An exposed phenylalanine sat in the middle of the site on Gar1, an H/ACA RNA-protein complex protein from a Candidatus Bathyarchaeota archaeon. An aspartate lay on the same strand, with a histidine and several serines nearby. A script made changes to a nanobody against this surface, each time starting from the best design so far, the incumbent. Structures and binding outcomes alike were computed, and nothing was measured.

Target sequence: MVTRKGGSIKKGSQVGTVSHISRSSGNLILESSRNAKIGETVFDYKGKRVGVVFDVFGPVNKPYASVRTRIKKPEHLIGAELYSGRGKSRT

Starting nanobody: QVQLQESGGGLVQAGGSLRLSCTYSGQTSSIFALGWFRQAPGKERETVATIMDDGGYIQYADAVKGRFTISRDNAKDTVYLEMNSLKPEDTAVYYCASRKEGGGFGYWDNWGQGTQVTVSS

A model of the two together, with the target as the first chain:
Amino acid sequence: MVTRKGGSIKKGSQVGTVSHISRSSGNLILESSRNAKIGETVFDYKGKRVGVVFDVFGPVNKPYASVRTRIKKPEHLIGAELYSGRGKSRT
Amino acid sequence: QVQLQESGGGLVQAGGSLRLSCTYSGQTSSIFALGWFRQAPGKERETVATIMDDGGYIQYADAVKGRFTISRDNAKDTVYLEMNSLKPEDTAVYYCASRKEGGGFGYWDNWGQGTQVTVSS
Repeated sequence: MVTRKGGSIKKGSQVGTVSHISRSSGNLILESSRNAKIGETVFDYKGKRVGVVFDVFGPVNKPYASVRTRIKKPEHLIGAELYSGRGKSRT
Repeated sequence: QVQLQESGGGLVQAGGSLRLSCTYSGQTSSIFALGWFRQAPGKERETVATIMDDGGYIQYADAVKGRFTISRDNAKDTVYLEMNSLKPEDTAVYYCASRKEGGGFGYWDNWGQGTQVTVSS
């Protein structure tokens, strides 16, 4: 992937897209979370650490995930794709 | 602790409709999701429908899609299951359940006593 260097494509697998903030916990709720694993650190497309997967739930074949985050005003993340953070270094 | 109480079950003809209600109380701020489950005689309990604490992220079992609707009214601390186009195969005890966040797949920590639904041909 030489022509597309840096950014979200190189940050590991997409874990899911932030749909909303849980009313009960304040955690991010992700949909399309086929690769989410409890305890995994997740990042935004710029490589900034967002938080850690706290729960996975819903249908086994199309799970949702929750992410515990310390980001202030996490509402700005709604709609963002989050990644496992295991991207390749650029050389 | 969360307490759950179902109502609205009964006998109905095939093709008919019923609305189940489940009132929840207690530590309701810990509710992350609510769901309806059913168990027919001789079968394992199965998921029917689930809904998140904000009213979204609804899922349905394939067997009930398009016929059943889960909904929630937080002002009344109640979750509903609207059941339409009922079939004899829908005959079961229906349970309401809630879960807290962090338990992983299949985790439901509070259950109602169940309400019988019987669909006759």

At the start, the binder's Phe32 in CDR1 and Met52 in CDR2 rested against target Ile29 and Phe57. Also in CDR2, Asp53, Asp54 and Tyr57 hydrogen-bonded to target Ser24, His20 and Ser19, respectively. CDR3 met target Asp55 through a salt bridge from Arg99 and the backbones of Gly102 and Gly104, while its Glu101 reached a neighboring polar patch and its Phe105 lay along target Val56 and Phe57.

Trial 1 changed binder alanine 33 to leucine in CDR1, and computed binding went up. Alanine had made no lasting contact, whereas leucine reached the ring of target Phe57. Binder Met52 also settled against target His20. The longer hydrocarbon side chain probably filled space beside the ring and buried more nonpolar surface. This design became the incumbent.

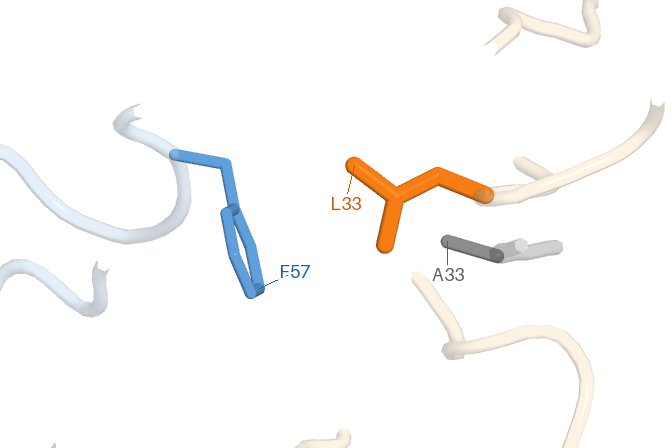
Alanine 33 to leucine beside target Phe57, with the old side chain in gray, the new one in orange and the target in blue. In every panel, a dashed line is a polar contact in that particular model; the description keeps to bonds found in a majority of the models.

In trial 2, changing binder glycine 102 to tyrosine in CDR3 was strongly disfavored by the calculation. The glycine backbone had hydrogen-bonded to target Asp55. With tyrosine, the nanobody could not be placed reliably, so there were no new contacts to interpret. The loop may have needed glycine's small size or backbone freedom here.

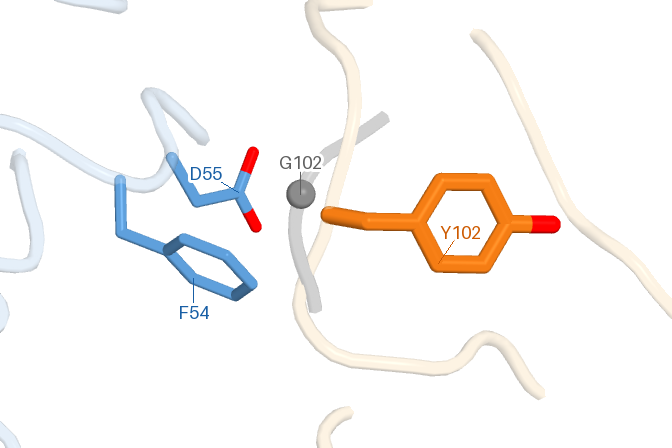
Glycine 102 to tyrosine, with target Phe54 and Asp55.

Trial 3 took binder glycine 102 to lysine, and the design was predicted to bind more weakly. Despite its positive charge, lysine only grazed target Asp55 and Phe54, and the backbone bond disappeared. CDR2 gained contacts with target Arg23 and Phe57 but lost hydrogen bonds to Ser19 and His20. A nearby opposite charge was not enough to produce a salt bridge, and glycine stayed.

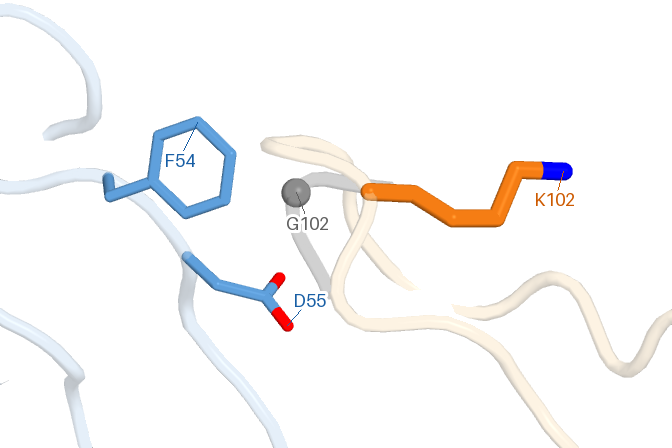
Glycine 102 to lysine, with target Phe54 and Asp55.

Binder phenylalanine 105 to arginine, the CDR3 change in trial 4, was expected to enhance affinity. Phenylalanine had lain against target Val56, Phe57 and Pro63. Arginine kept the main-chain pairing with target Val56, leaned on Val60 and added hydrogen bonds to the backbone of Phe57, Gly58 and Pro59. Its guanidinium group probably suited the exposed carbonyls where the strand became a loop, which a phenyl ring could not satisfy. Arg105 joined Leu33 in the incumbent.

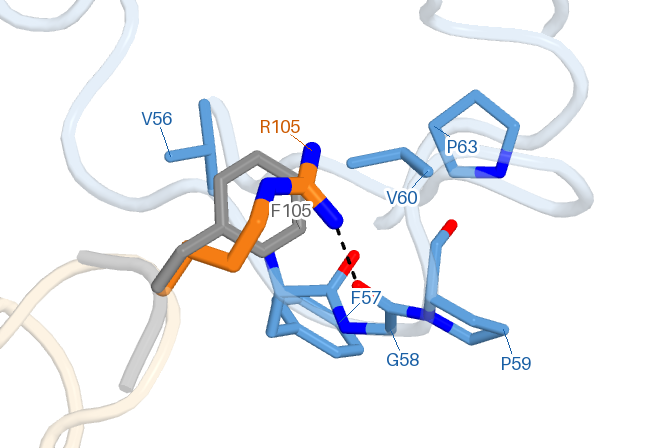
Phenylalanine 105 to arginine, with target Val56 through Val60 and Pro63.

Computed binding fell sharply in trial 5, which changed binder leucine 33 to aspartate. Leucine had covered part of target Phe57, and the variant had no dependable binding geometry. Burying a carboxylate against an aromatic face would cost it its water without offering a polar partner, a plausible reason for the drop. Leucine was retained.

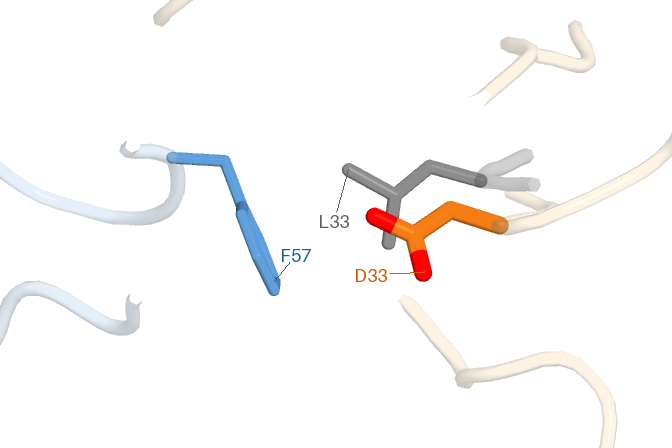
Leucine 33 to aspartate beside target Phe57.

Trial 6 changed binder glycine 104 to tyrosine in CDR3, leaving the design less likely to bind, by the model. The backbone bond to target Asp55 was lost, and the ring found no stable partner. Neighboring binder Arg105 also lost its main-chain pairing with target Val56, suggesting that the larger residue disturbed how the loop lay along the strand. The incumbent stood.

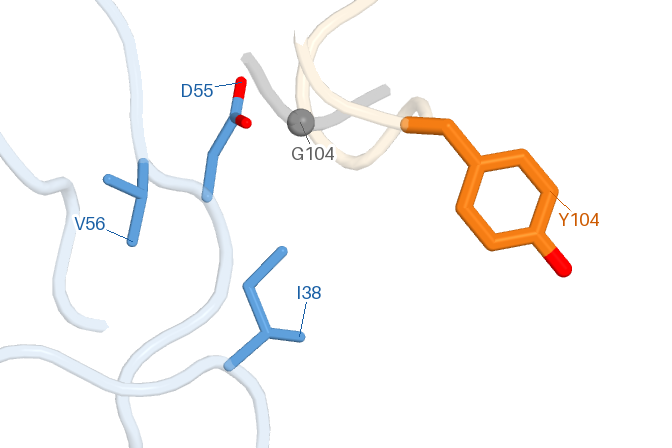
Glycine 104 to tyrosine, with target Ile38, Asp55 and Val56.

With binder glycine 102 changed to arginine in trial 7, computed binding went down. The backbone bond to target Asp55 survived, but the new side chain added no contact, and binder Arg105 lost its bond to the backbone of target Pro59. Accommodating the side chain may have shifted the rest of the loop. The change was dropped.

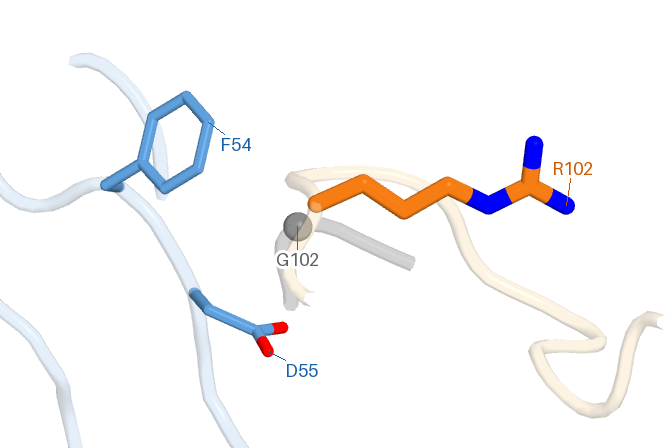
Glycine 102 to arginine, with target Phe54 and Asp55.

Trial 8 combined three binder changes, serine 29 to asparagine in CDR1, glycine 56 to arginine in CDR2 and glycine 103 to leucine in CDR3, and the result was predicted to bind more tightly. Positions 29 and 56 had lacked stable contacts. Now Asn29 brushed target Ser24 and Arg56 lay against target His20, while Leu103, like the glycine before it, hardly met target Asp55. Binder Arg105 lost its main-chain pairing with target Val56. Arginine can stack on a histidine ring, which may have helped, but no change was tested alone. All three entered the incumbent.

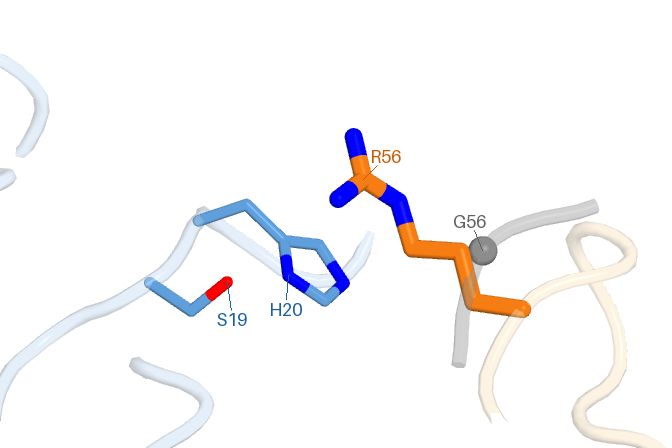
Glycine 56 to arginine, with target Ser19 and His20.

Trial 9 repeated binder glycine 102 to arginine on this new incumbent, and the calculation strongly disfavored it. Position 102 again kept its backbone bond to target Asp55. Binder Leu103 gained contact with target Ile38 and Phe54, and binder Tyr57 bonded to target His20. However, binder Gly104 let go of target Asp55, and binder Arg105 lost its bonds to target Gly58 and Pro59. The gains apparently could not repay the disrupted CDR3 hydrogen bonding, and glycine remained.

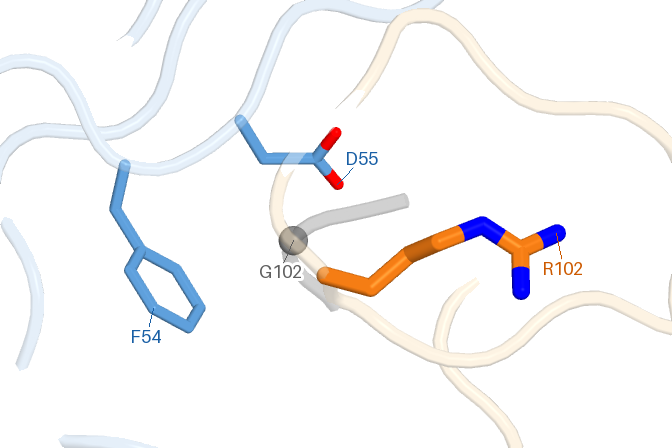
Glycine 102 to arginine in trial 9, with target Phe54 and Asp55.

Changing binder arginine 99 to lysine in CDR3, in trial 10, was expected to reduce affinity greatly. The salt bridge with target Asp55 dwindled to a glancing contact. Binder Glu101 also came away from that aspartate, and binder Asp53 lost its bond to target Ser24. Since the charge was conserved, arginine's reach and flat, forked head probably mattered. Arg99 was kept.

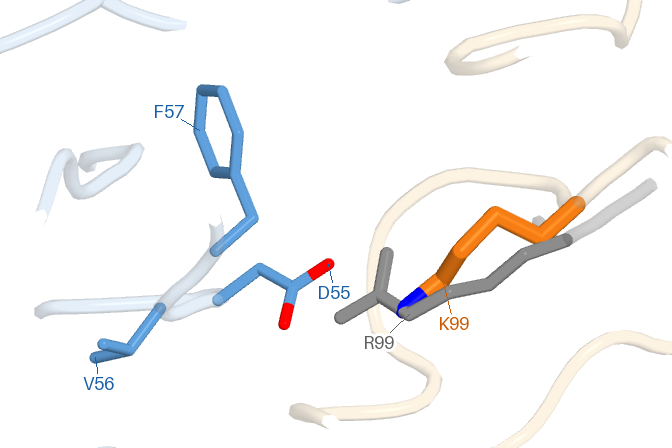
Arginine 99 to lysine, with target Asp55, Val56 and Phe57.

Trial 11 shortened binder leucine 33 to valine, and the design was predicted to bind more weakly. Valine scarcely reached target Phe57, although binder Arg105 recovered its main-chain pairing with target Val56. Together with the alanine and aspartate results, this suggested that position 33 needed length as well as nonpolar character. The incumbent kept leucine.

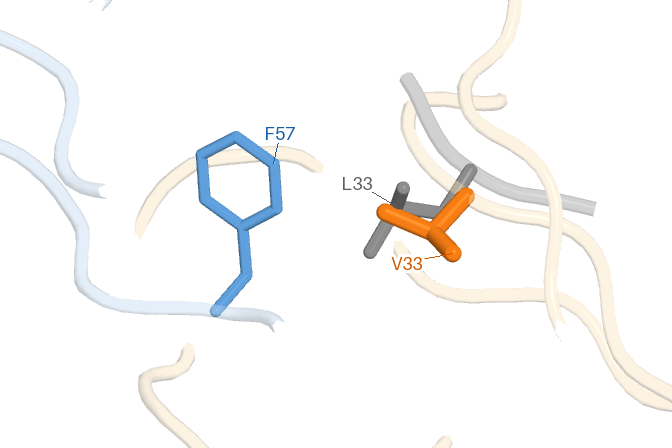
Leucine 33 to valine beside target Phe57.

In trial 12, binder aspartate 54 to threonine, glutamate 101 to asparagine and arginine 105 to asparagine together sent computed binding far down. Thr54 kept the bond to target His20 and rested against it and Arg23. Asn101 still bonded to target Asn27 and Ser66, but no longer to Ser25. Asn105 paired with the main chain of target Val56 and held the bond to Gly58, but lost those to Phe57 and Pro59. New contacts elsewhere with target Ser22 and Ser24 did not compensate. The shorter, neutral CDR3 residues may have been responsible, though the effects could not be separated, and none of the changes was kept.

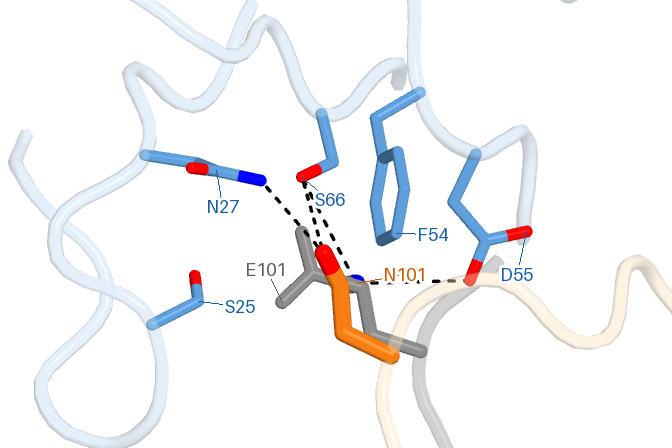
Glutamate 101 to asparagine, with target Ser25, Asn27, Phe54, Asp55 and Ser66.

Trial 13 changed binder lysine 100 to tyrosine in CDR3, and by the model the nanobody was much less likely to bind. Both residues made only marginal contact with target Asp55, and binder Arg105 regained its main-chain pairing with target Val56. The contacts did not explain this result. Lysine stayed.

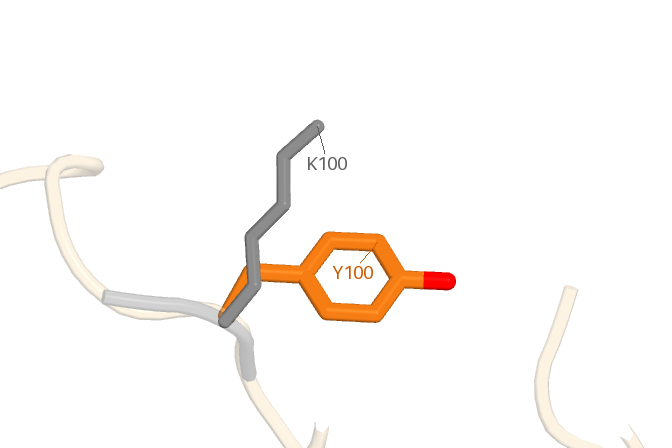
Lysine 100 to tyrosine, with no target residue near enough to be drawn.

Trial 14 changed binder aspartate 53 to serine, leucine 103 to glycine and arginine 105 to leucine, a set heavily disfavored by the calculation. Ser53 lost the bond to target Ser24, and position 103 remained at the fringe of target Asp55. Leu105 still lay on target Val56 and Phe57, but left Val60 and could not replace arginine's hydrogen bonds to the target backbone. Lost polar contacts were a likely cause, without any one change being isolated. The incumbent was unchanged.

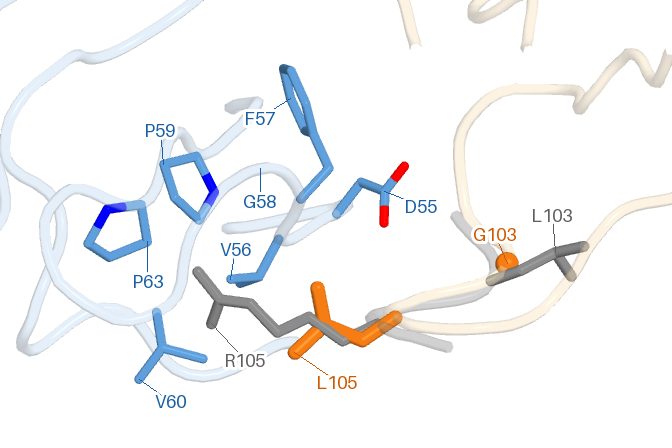
Arginine 105 to leucine and leucine 103 to glycine, with target Asp55 through Val60 and Pro63.

When trial 15 took binder glutamate 101 to glycine, computed binding dropped steeply. Glutamate had hydrogen-bonded to target Ser25, Asn27 and Ser66 while lying against Phe54 and Asp55. Without it, the prediction settled on no trustworthy arrangement. That cluster of hydroxyl and amide donors seemed well matched to a carboxylate, and Glu101 was retained.

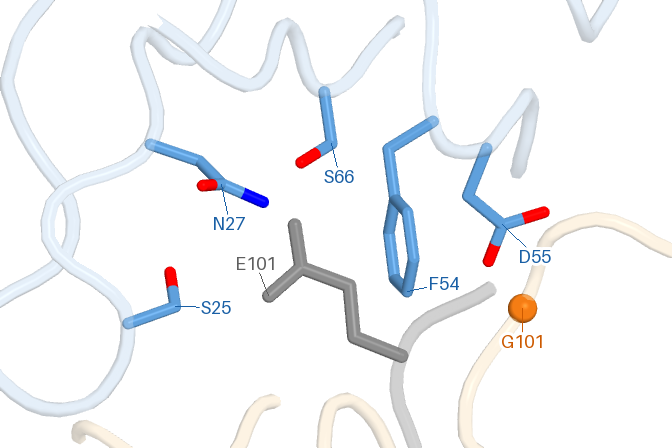
Glutamate 101 to glycine, with target Ser25, Asn27, Phe54, Asp55 and Ser66.

Binder glycine 102 to histidine, in trial 16, gave a design predicted to bind far more weakly. The backbone bond to target Asp55 persisted, and binder Glu101 and Leu103 gained contacts with target Ser22 and Phe54, respectively. Meanwhile, binder Met52 left target Phe57, binder Asp53 released target Ser24, and binder Glu101 came off target Asp55. A side chain here again appeared to unsettle the wider interface, and the change was discarded.

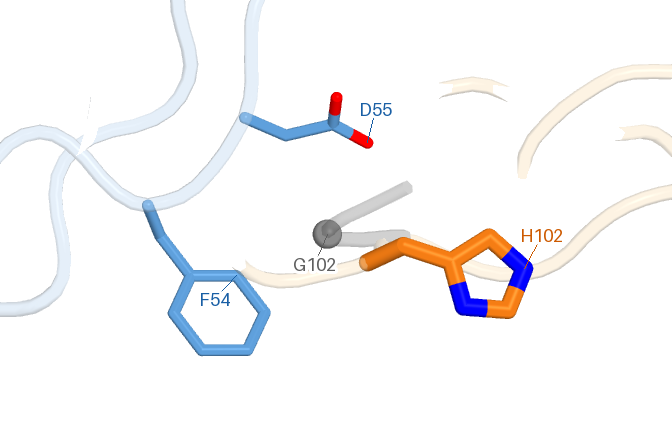
Glycine 102 to histidine, with target Phe54 and Asp55.

Trial 17 changed binder tyrosine 57 to leucine and glutamine 59 to valine in CDR2, along with arginine 99 to valine, and was expected to reduce affinity by a wide margin. Leu57 kept much of tyrosine's packing but, lacking a hydroxyl, lost the bonds to target Ser19 and Glu31. Val59 stayed against target Pro59 and added Tyr64. Val99 gave up the salt bridge to target Asp55, while binder Met52 and Glu101 lost contact with target Phe57 and Asp55, respectively. The missing salt bridge echoed trial 10, although the CDR2 changes may also have contributed. None was carried forward.

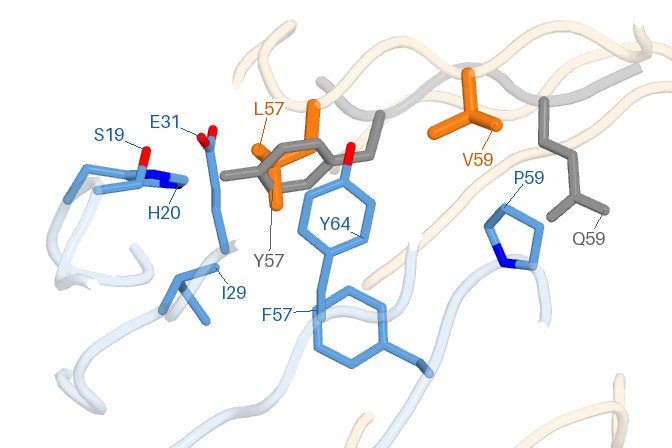
Tyrosine 57 to leucine and glutamine 59 to valine, with target Ser19, His20, Ile29, Glu31, Phe57, Pro59 and Tyr64.

The best design overall came from trial 8 and carried Asn29, Leu33, Arg56, Leu103 and Arg105. It was predicted to bind much more tightly than the starting nanobody, with moderate confidence in the modelled interface.

Final nanobody: QVQLQESGGGLVQAGGSLRLSCTYSGQTNSIFLLGWFRQAPGKERETVATIMDDGRYIQYADAVKGRFTISRDNAKDTVYLEMNSLKPEDTAVYYCASRKEGLGRGYWDNWGQGTQVTVSS

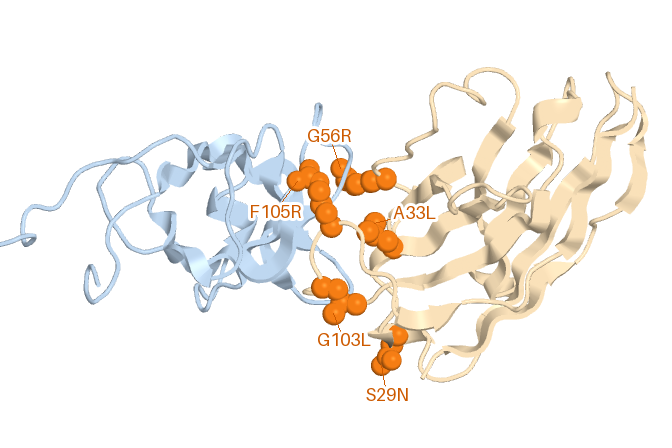
The whole final complex, with the target in pale blue, the binder in pale orange and the side chains that differ from the start as orange spheres.

The predictions favored a binder that covered target Phe57 with nonpolar side chains, namely Phe32, Met52 and a residue of leucine's reach at 33. Around that patch they favored long polar residues: binder Arg99 for target Asp55, binder Glu101 for target Ser25, Asn27 and Ser66, and binder Arg105 for the target backbone from Phe57 to Pro59. In CDR2, the hydrogen-bonding Asp53, Asp54 and Tyr57 and the packing of Arg56 completed the interface, though these were only ever changed in groups. The calculation disfavored a short or acidic residue at binder position 33, lysine at 99, tyrosine at 100 and removal of the side chain at 101. It also disfavored every bulky replacement tried at 102 and 104, where glycine seemed to let CDR3 present its backbone to target Asp55 without disturbing the surrounding contacts.